# Mutating a nanobody against a Pseudoalteromonas orphan protein

The target was an orphan protein from Pseudoalteromonas, possibly just one domain of it.

Target sequence: MSNQDITALKHAFTSDKLFYDDANFPRGFSRSGNFTLLEAEILENYGAILQALHKKTVQPSNDLQTQFVKTLQGEQEPSNAFEKAWLKYLKLTTNAARFHTVFGKSKSTGSEISYGRQIEEF

Starting nanobody (VHH): QVQLQESGGGLVQAGGSLRLSCAKSGRSLYTLEIGWFRQAPGKEREFVAAIFWVDGETNYADSVKGRFTILRDKGMNTAYLQMNSLEPEDTAVYYCAALVPKLGTLGGELFWGQGTQVTVSS

The site comprised helical stretches around target H54, L72 and L87, together with the loops carrying G74 to P78 and T94 to F99. Numbering is sequential along each chain, with no antibody scheme applied.

All structures and effects here were computed rather than measured, each outcome resting on a model's assessment of the predicted interface. A script chose the binder mutations, and each trial was compared with the parent sequence, meaning the best design up to that point.

## Trial 1: F52N/G104L

Per the model, F52N/G104L moved binding downward from the parent sequence. Binder F52 in CDR2 had lain against target L87, K88 and K91, whereas asparagine only grazed K91. In CDR3, leucine lost the main-chain hydrogen bond that G104 had made to target H54. Either loss could explain the decline, and both mutations were dropped.

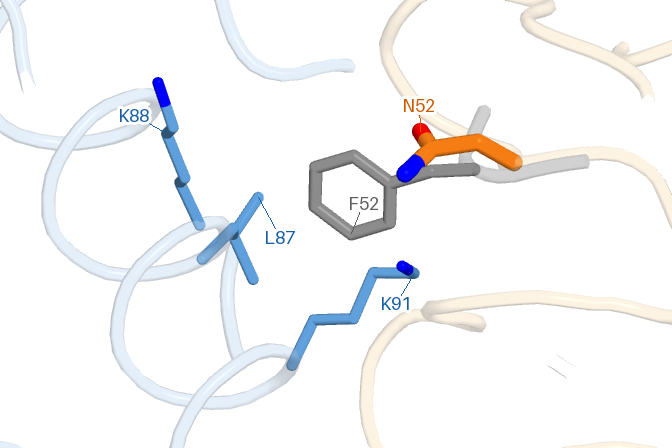
F52N near target L87, K88 and K91, with the old side chain gray, the new one orange and target residues blue. Only one of the repeated predictions is pictured each time, with dashes for its possible hydrogen bonds; the text goes by what most predictions agree on, which may be fewer bonds.

## Trial 2: Y30N/L32Y

With Y30N/L32Y in CDR1, predicted binding was about the same. Binder Y30 had contacted target G74, E77 and P78, but asparagine met Q73 instead. Position 32 traded target L87 for H54, L90 and T94. The nanobody shifted, and its R72 formed a salt bridge with target E77. Gains presumably offset losses, and the parent sequence stayed.

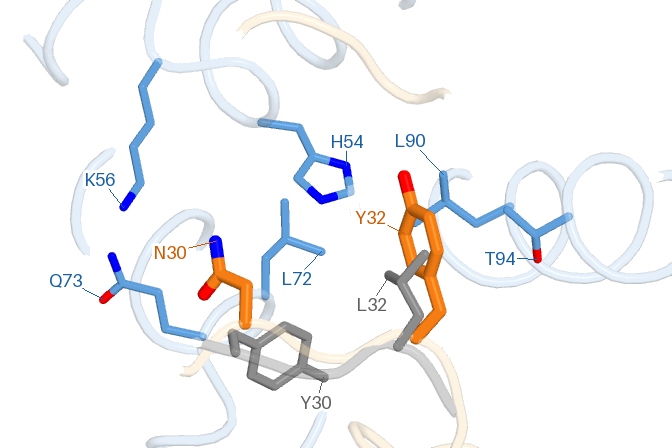
Y30N/L32Y among target H54, Q73, L90 and T94, with the old binder laid onto the new pose.

## Trial 3: L110Y

Consider L110Y, which worsened predicted binding. Binder L110 in CDR3 had touched target F99 and I119, and tyrosine kept only F99. As the pose moved, binder F47 also left target F103. The larger ring may have fitted poorly here, and it was not kept.

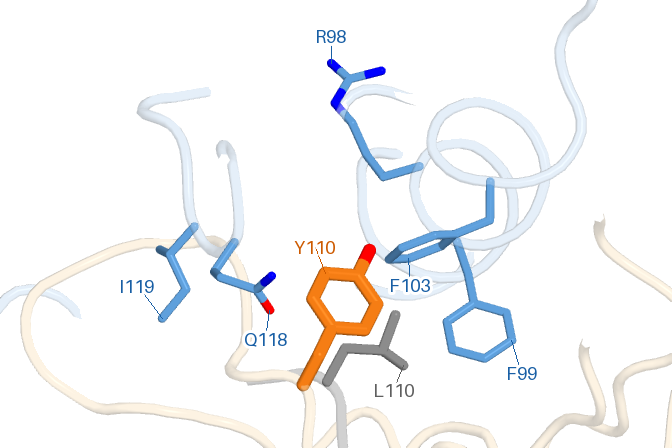
L110Y near target R98, F99, F103 and I119.

## Trial 4: L32E/G104A

Predicted binding fell sharply with L32E/G104A, which was discarded. The model could not place this nanobody reliably, so its contacts could not be read. In the parent sequence, L32 rested on target L87 and G104 hydrogen-bonded to target H54. A charge against leucine could be costly, as could a methyl group restricting the CDR3 backbone, but the trial did not separate them.

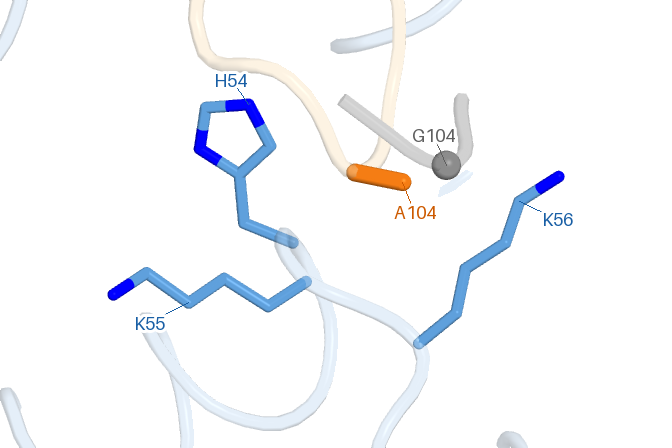
G104A near target H54, K55 and K56.

## Trial 5: G35F

In the model, G35F lowered binding. Binder G35, at the end of CDR1, had scarcely reached target F99, while phenylalanine contacted both F99 and Y115. However, binder E33 lost target F99 and binder F47 lost target F103. The new ring seemed to displace existing packing, and glycine stayed.

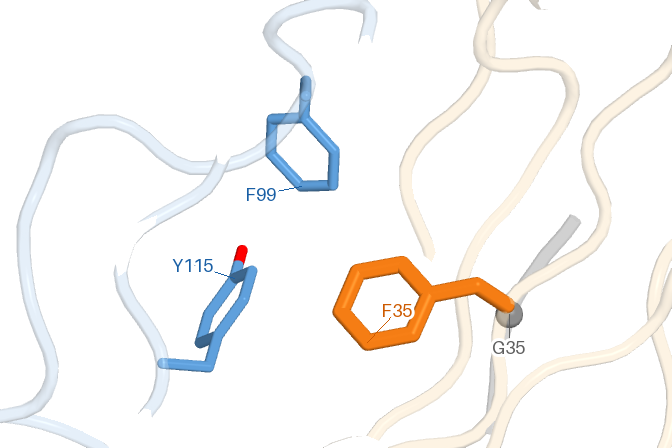
G35F with target F99 and Y115.

## Trial 6: Y30H

Carrying Y30H, the nanobody was predicted to engage the target less well than the parent sequence. Histidine touched target P78 and L87 but gave up tyrosine's contact with E77 and its main-chain hydrogen bond to G74. The smaller ring probably held this loop less securely, so tyrosine remained.

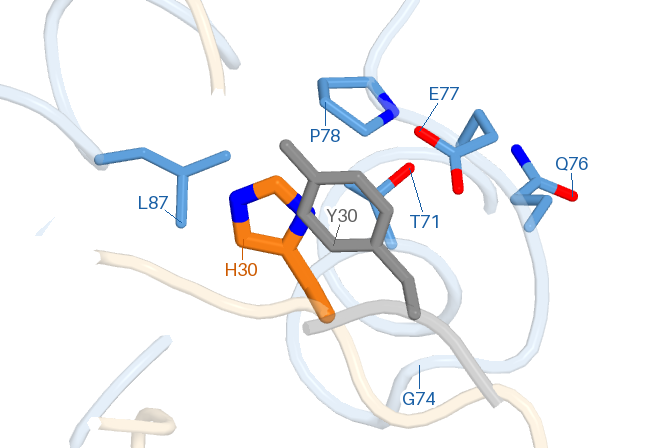
Y30H among target G74, E77, P78 and L87.

## Trial 7: L29V/L103G

Next came L29V/L103G, which weakened predicted binding. Binder position 29 in CDR1 was peripheral with either residue. L103 in CDR3, however, had nestled among target H54, K56, V69, L72 and Q73, and glycine merely brushed K55. Binder Y30 also left its target loop for H54 and K56. Losing the CDR3 leucine was the likelier cause, though it was not tested alone, and neither mutation was kept.

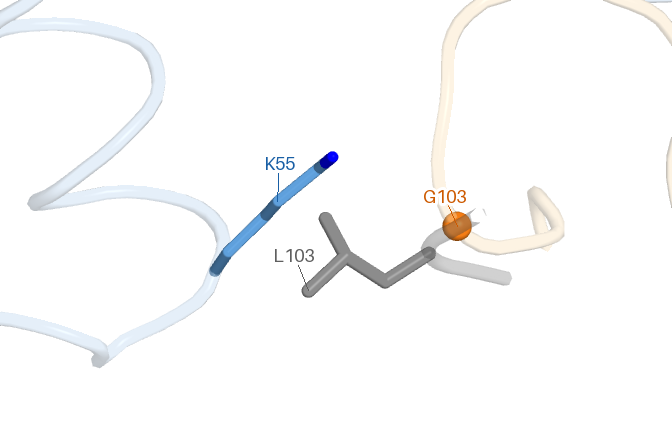
L103G near target K55, with the old binder laid onto the new pose.

## Trial 8: L29G/I34M

With L29G/I34M, predicted binding went up. Neither CDR1 position did much directly: G29, like the leucine before it, skimmed the target around Q73 and G74, and M34 lost isoleucine's faint contact with target F99.

The pose shifted, though. Binder Y30 gained a main-chain hydrogen bond to target L72, a hydrogen bond to E77 and packing against L87, while binder E33 and A50 left target F99. Glycine's flexibility or methionine's fit within the nanobody may have reseated CDR1. The pair became the new parent sequence.

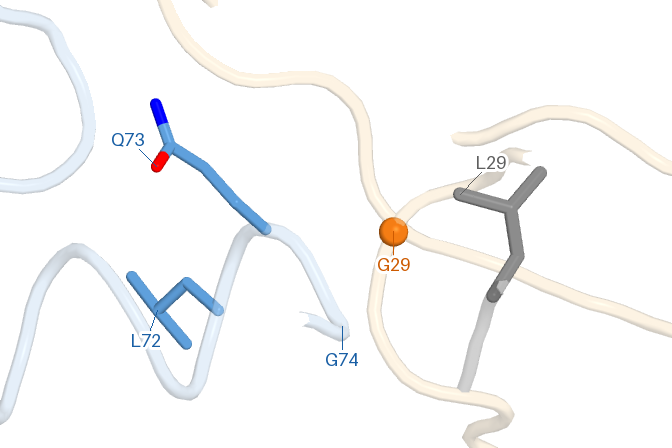
L29G beside target L72, Q73 and G74, with the old binder laid onto the new pose.

## Trial 9: F52M/G104Q

The model had binding dropping steeply after F52M/G104Q. Methionine retained only K91 of phenylalanine's three target partners, glutamine barely reached target K55, and binder L103 slipped off target L72. This was the third poor result involving binder G104, hinting that CDR3 needed glycine there, although each came with a second mutation. The pair was rejected.

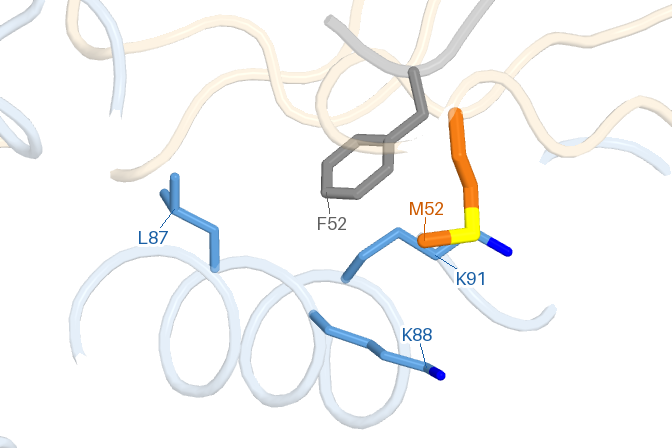
F52M with target L87, K88 and K91.

## Trial 10: F52W/K102T

With F52W/K102T in place, modelled binding was worse than for the parent sequence. Tryptophan lay on target L90 and K91, abandoning L87 and K88. In CDR3, threonine preserved the backbone hydrogen bond to target H54 but lost lysine's salt bridge to E121. New salt bridges from binder D55 and E57 to target K91 evidently did not compensate, and neither mutation went forward.

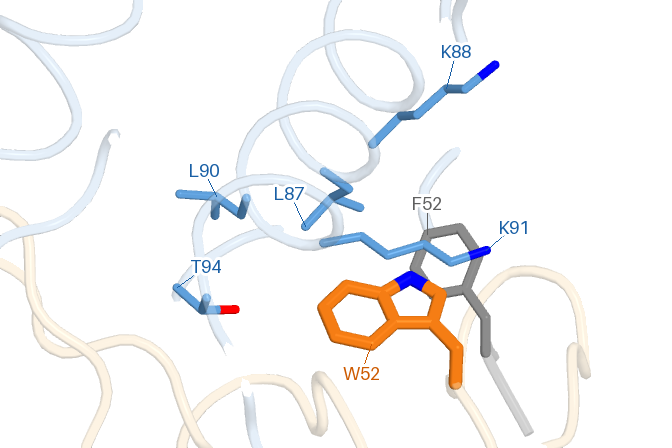
F52W among target L87, K88, L90 and K91.

## Trial 11: V54I

Consider V54I in CDR2, which reduced predicted binding. Isoleucine touched the same target residues as valine: P78, K84 and L87. Elsewhere, packing on target F99 increased, but binder E33 lost its salt bridge to target K91 and binder Y30 its packing on E77. The extra carbon may have nudged the nanobody out of register, and valine stayed.

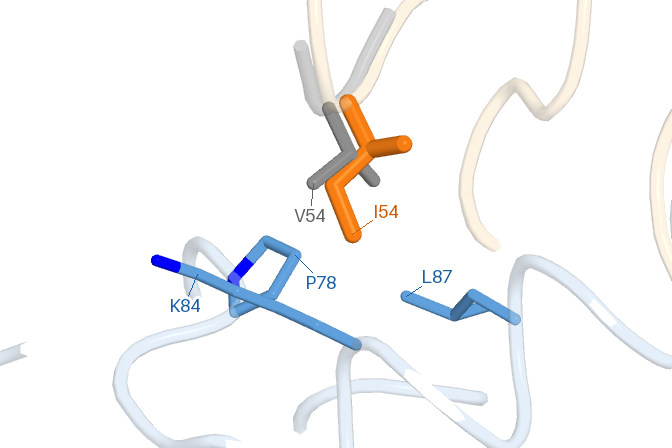
V54I against target P78, K84 and L87.

## Trial 12: L99I/L110N

Predicted binding stayed roughly put with L99I/L110N, both in CDR3. Binder position 99 exchanged target T94 for F99. L110, by now only grazing target Q118 and F122, became an asparagine just within reach of R98. The leucine thus appeared dispensable, at least in this pairing, and the parent sequence was retained.

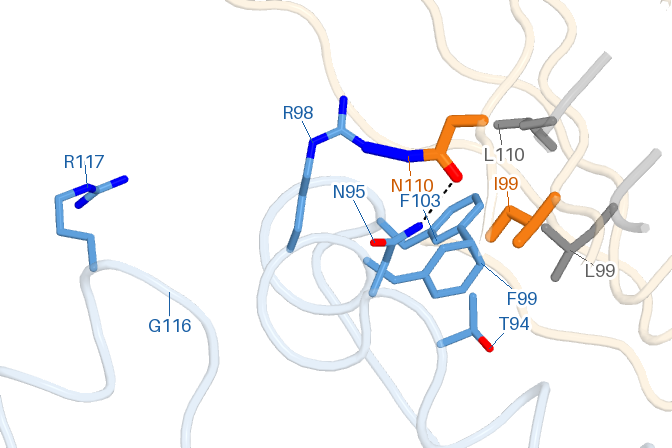
L99I/L110N near target T94, R98 and F99.

## Trial 13: L110D

Per the model, L110D moved binding upward. Where leucine had made only glancing contacts, aspartate settled against target A96 and A97, and framework F37 of the binder gained target R98. A short polar side chain may have let this loop approach more closely. The acid could also suit the neighboring arginine, although no salt bridge appeared. L110D joined the parent sequence.

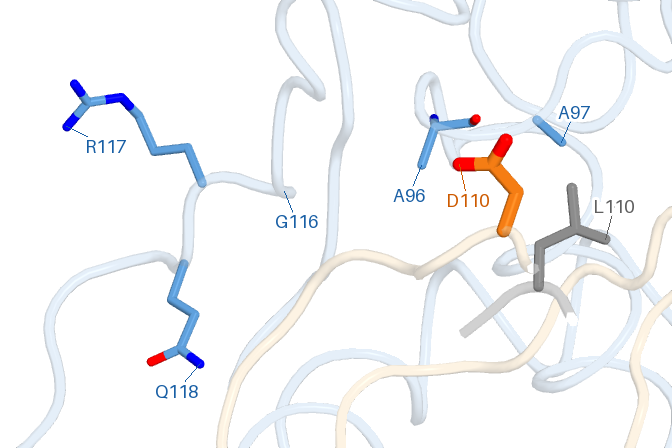
L110D near target A96, A97 and R117.

## Trial 14: F52M

With F52M alone, predicted engagement was poorer, and phenylalanine stayed. Methionine kept target K88 and K91 but missed L87, while binder F37 lost target R98. A flat ring probably covered the leucine and the lysines' hydrocarbon stems better than a flexible chain could. The drop was smaller than in trial 9, suggesting that G104Q had contributed there, though the parent sequences differed.

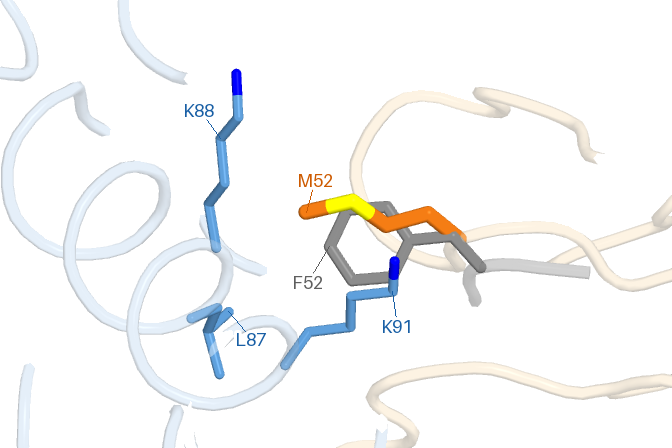
F52M beside target L87, K88 and K91.

## Trial 15: S28P/D110I

Then came S28P/D110I, which greatly worsened predicted binding. Binder position 28 in CDR1 barely met the target either way. Isoleucine at 110 contacted target F99 in place of A96 and A97, and binder F37 again lost target R98. That fitted a preference for a small polar residue at 110, but proline could also have distorted CDR1. Both were discarded.

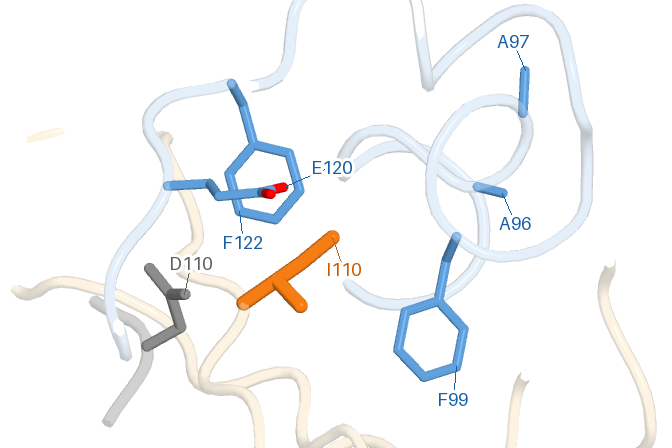
D110I near target A96, A97 and F99.

## Trial 16: V54I

Predicted binding went down when V54I was tried on the current parent sequence. Isoleucine kept target P78 and K84, but both it and binder F52 lost target L87. New CDR3 contacts with target L72 and L90 did not make up the difference. As before, there seemed to be little room beyond valine, which was retained.

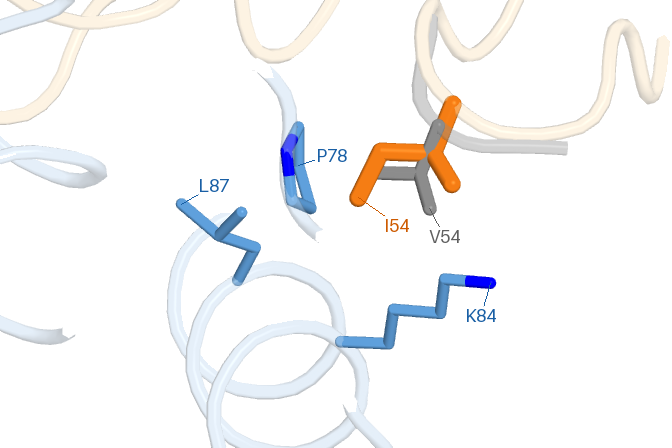
V54I with target P78, K84 and L87.

## The final design

The best design overall carried L29G/I34M/L110D. It was predicted to bind far better than the starting nanobody, with moderate confidence in the modelled interface.

Final sequence: QVQLQESGGGLVQAGGSLRLSCAKSGRSGYTLEMGWFRQAPGKEREFVAAIFWVDGETNYADSVKGRFTILRDKGMNTAYLQMNSLEPEDTAVYYCAALVPKLGTLGGEDFWGQGTQVTVSS

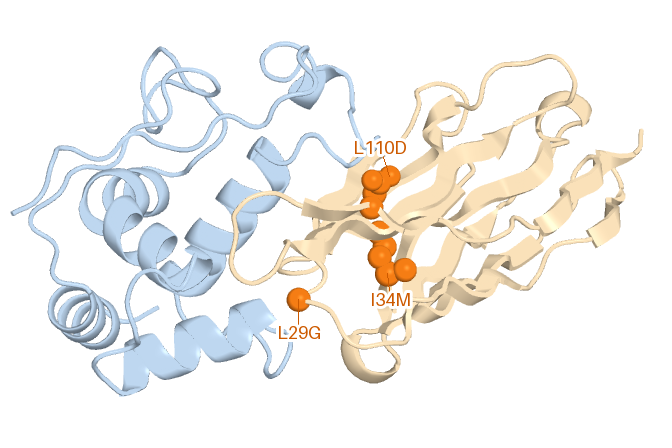
The whole final complex, with the target pale blue, the binder pale orange and side chains that differ from the start as orange spheres.

## What this target wants from a binder

The predictions favored hydrophobic cover around target L87, supplied by binder Y30, L32, F52 and V54. Phenylalanine at 52 and valine at 54 were preferred, since methionine and isoleucine, respectively, did worse on their own. Tyrosine at 30 also hydrogen-bonded to target E77 and outperformed histidine, although Y30N/L32Y offered a comparable arrangement. Glycine at 29 with methionine at 34 helped as a pair, apparently indirectly.

In CDR3, the predictions favored backbone hydrogen bonds to target H54, from binder K102 and T105, with leucines at 103 and 106 packing nearby. The case for keeping L103 and G104 rested on paired mutations. Binder position 110 did best with a short acidic side chain against target A96 and A97, while framework F37 and W112 lay on target R98. Salt bridges completed the modelled interface, joining binder E33 to target K91, binder R27 to target E75 and binder K74 to target E77.

The changes to avoid, on these predictions, were added bulk at binder positions 35 and 54, large or hydrophobic residues at 110 and, less certainly, a charge at 32 or any side chain at 104.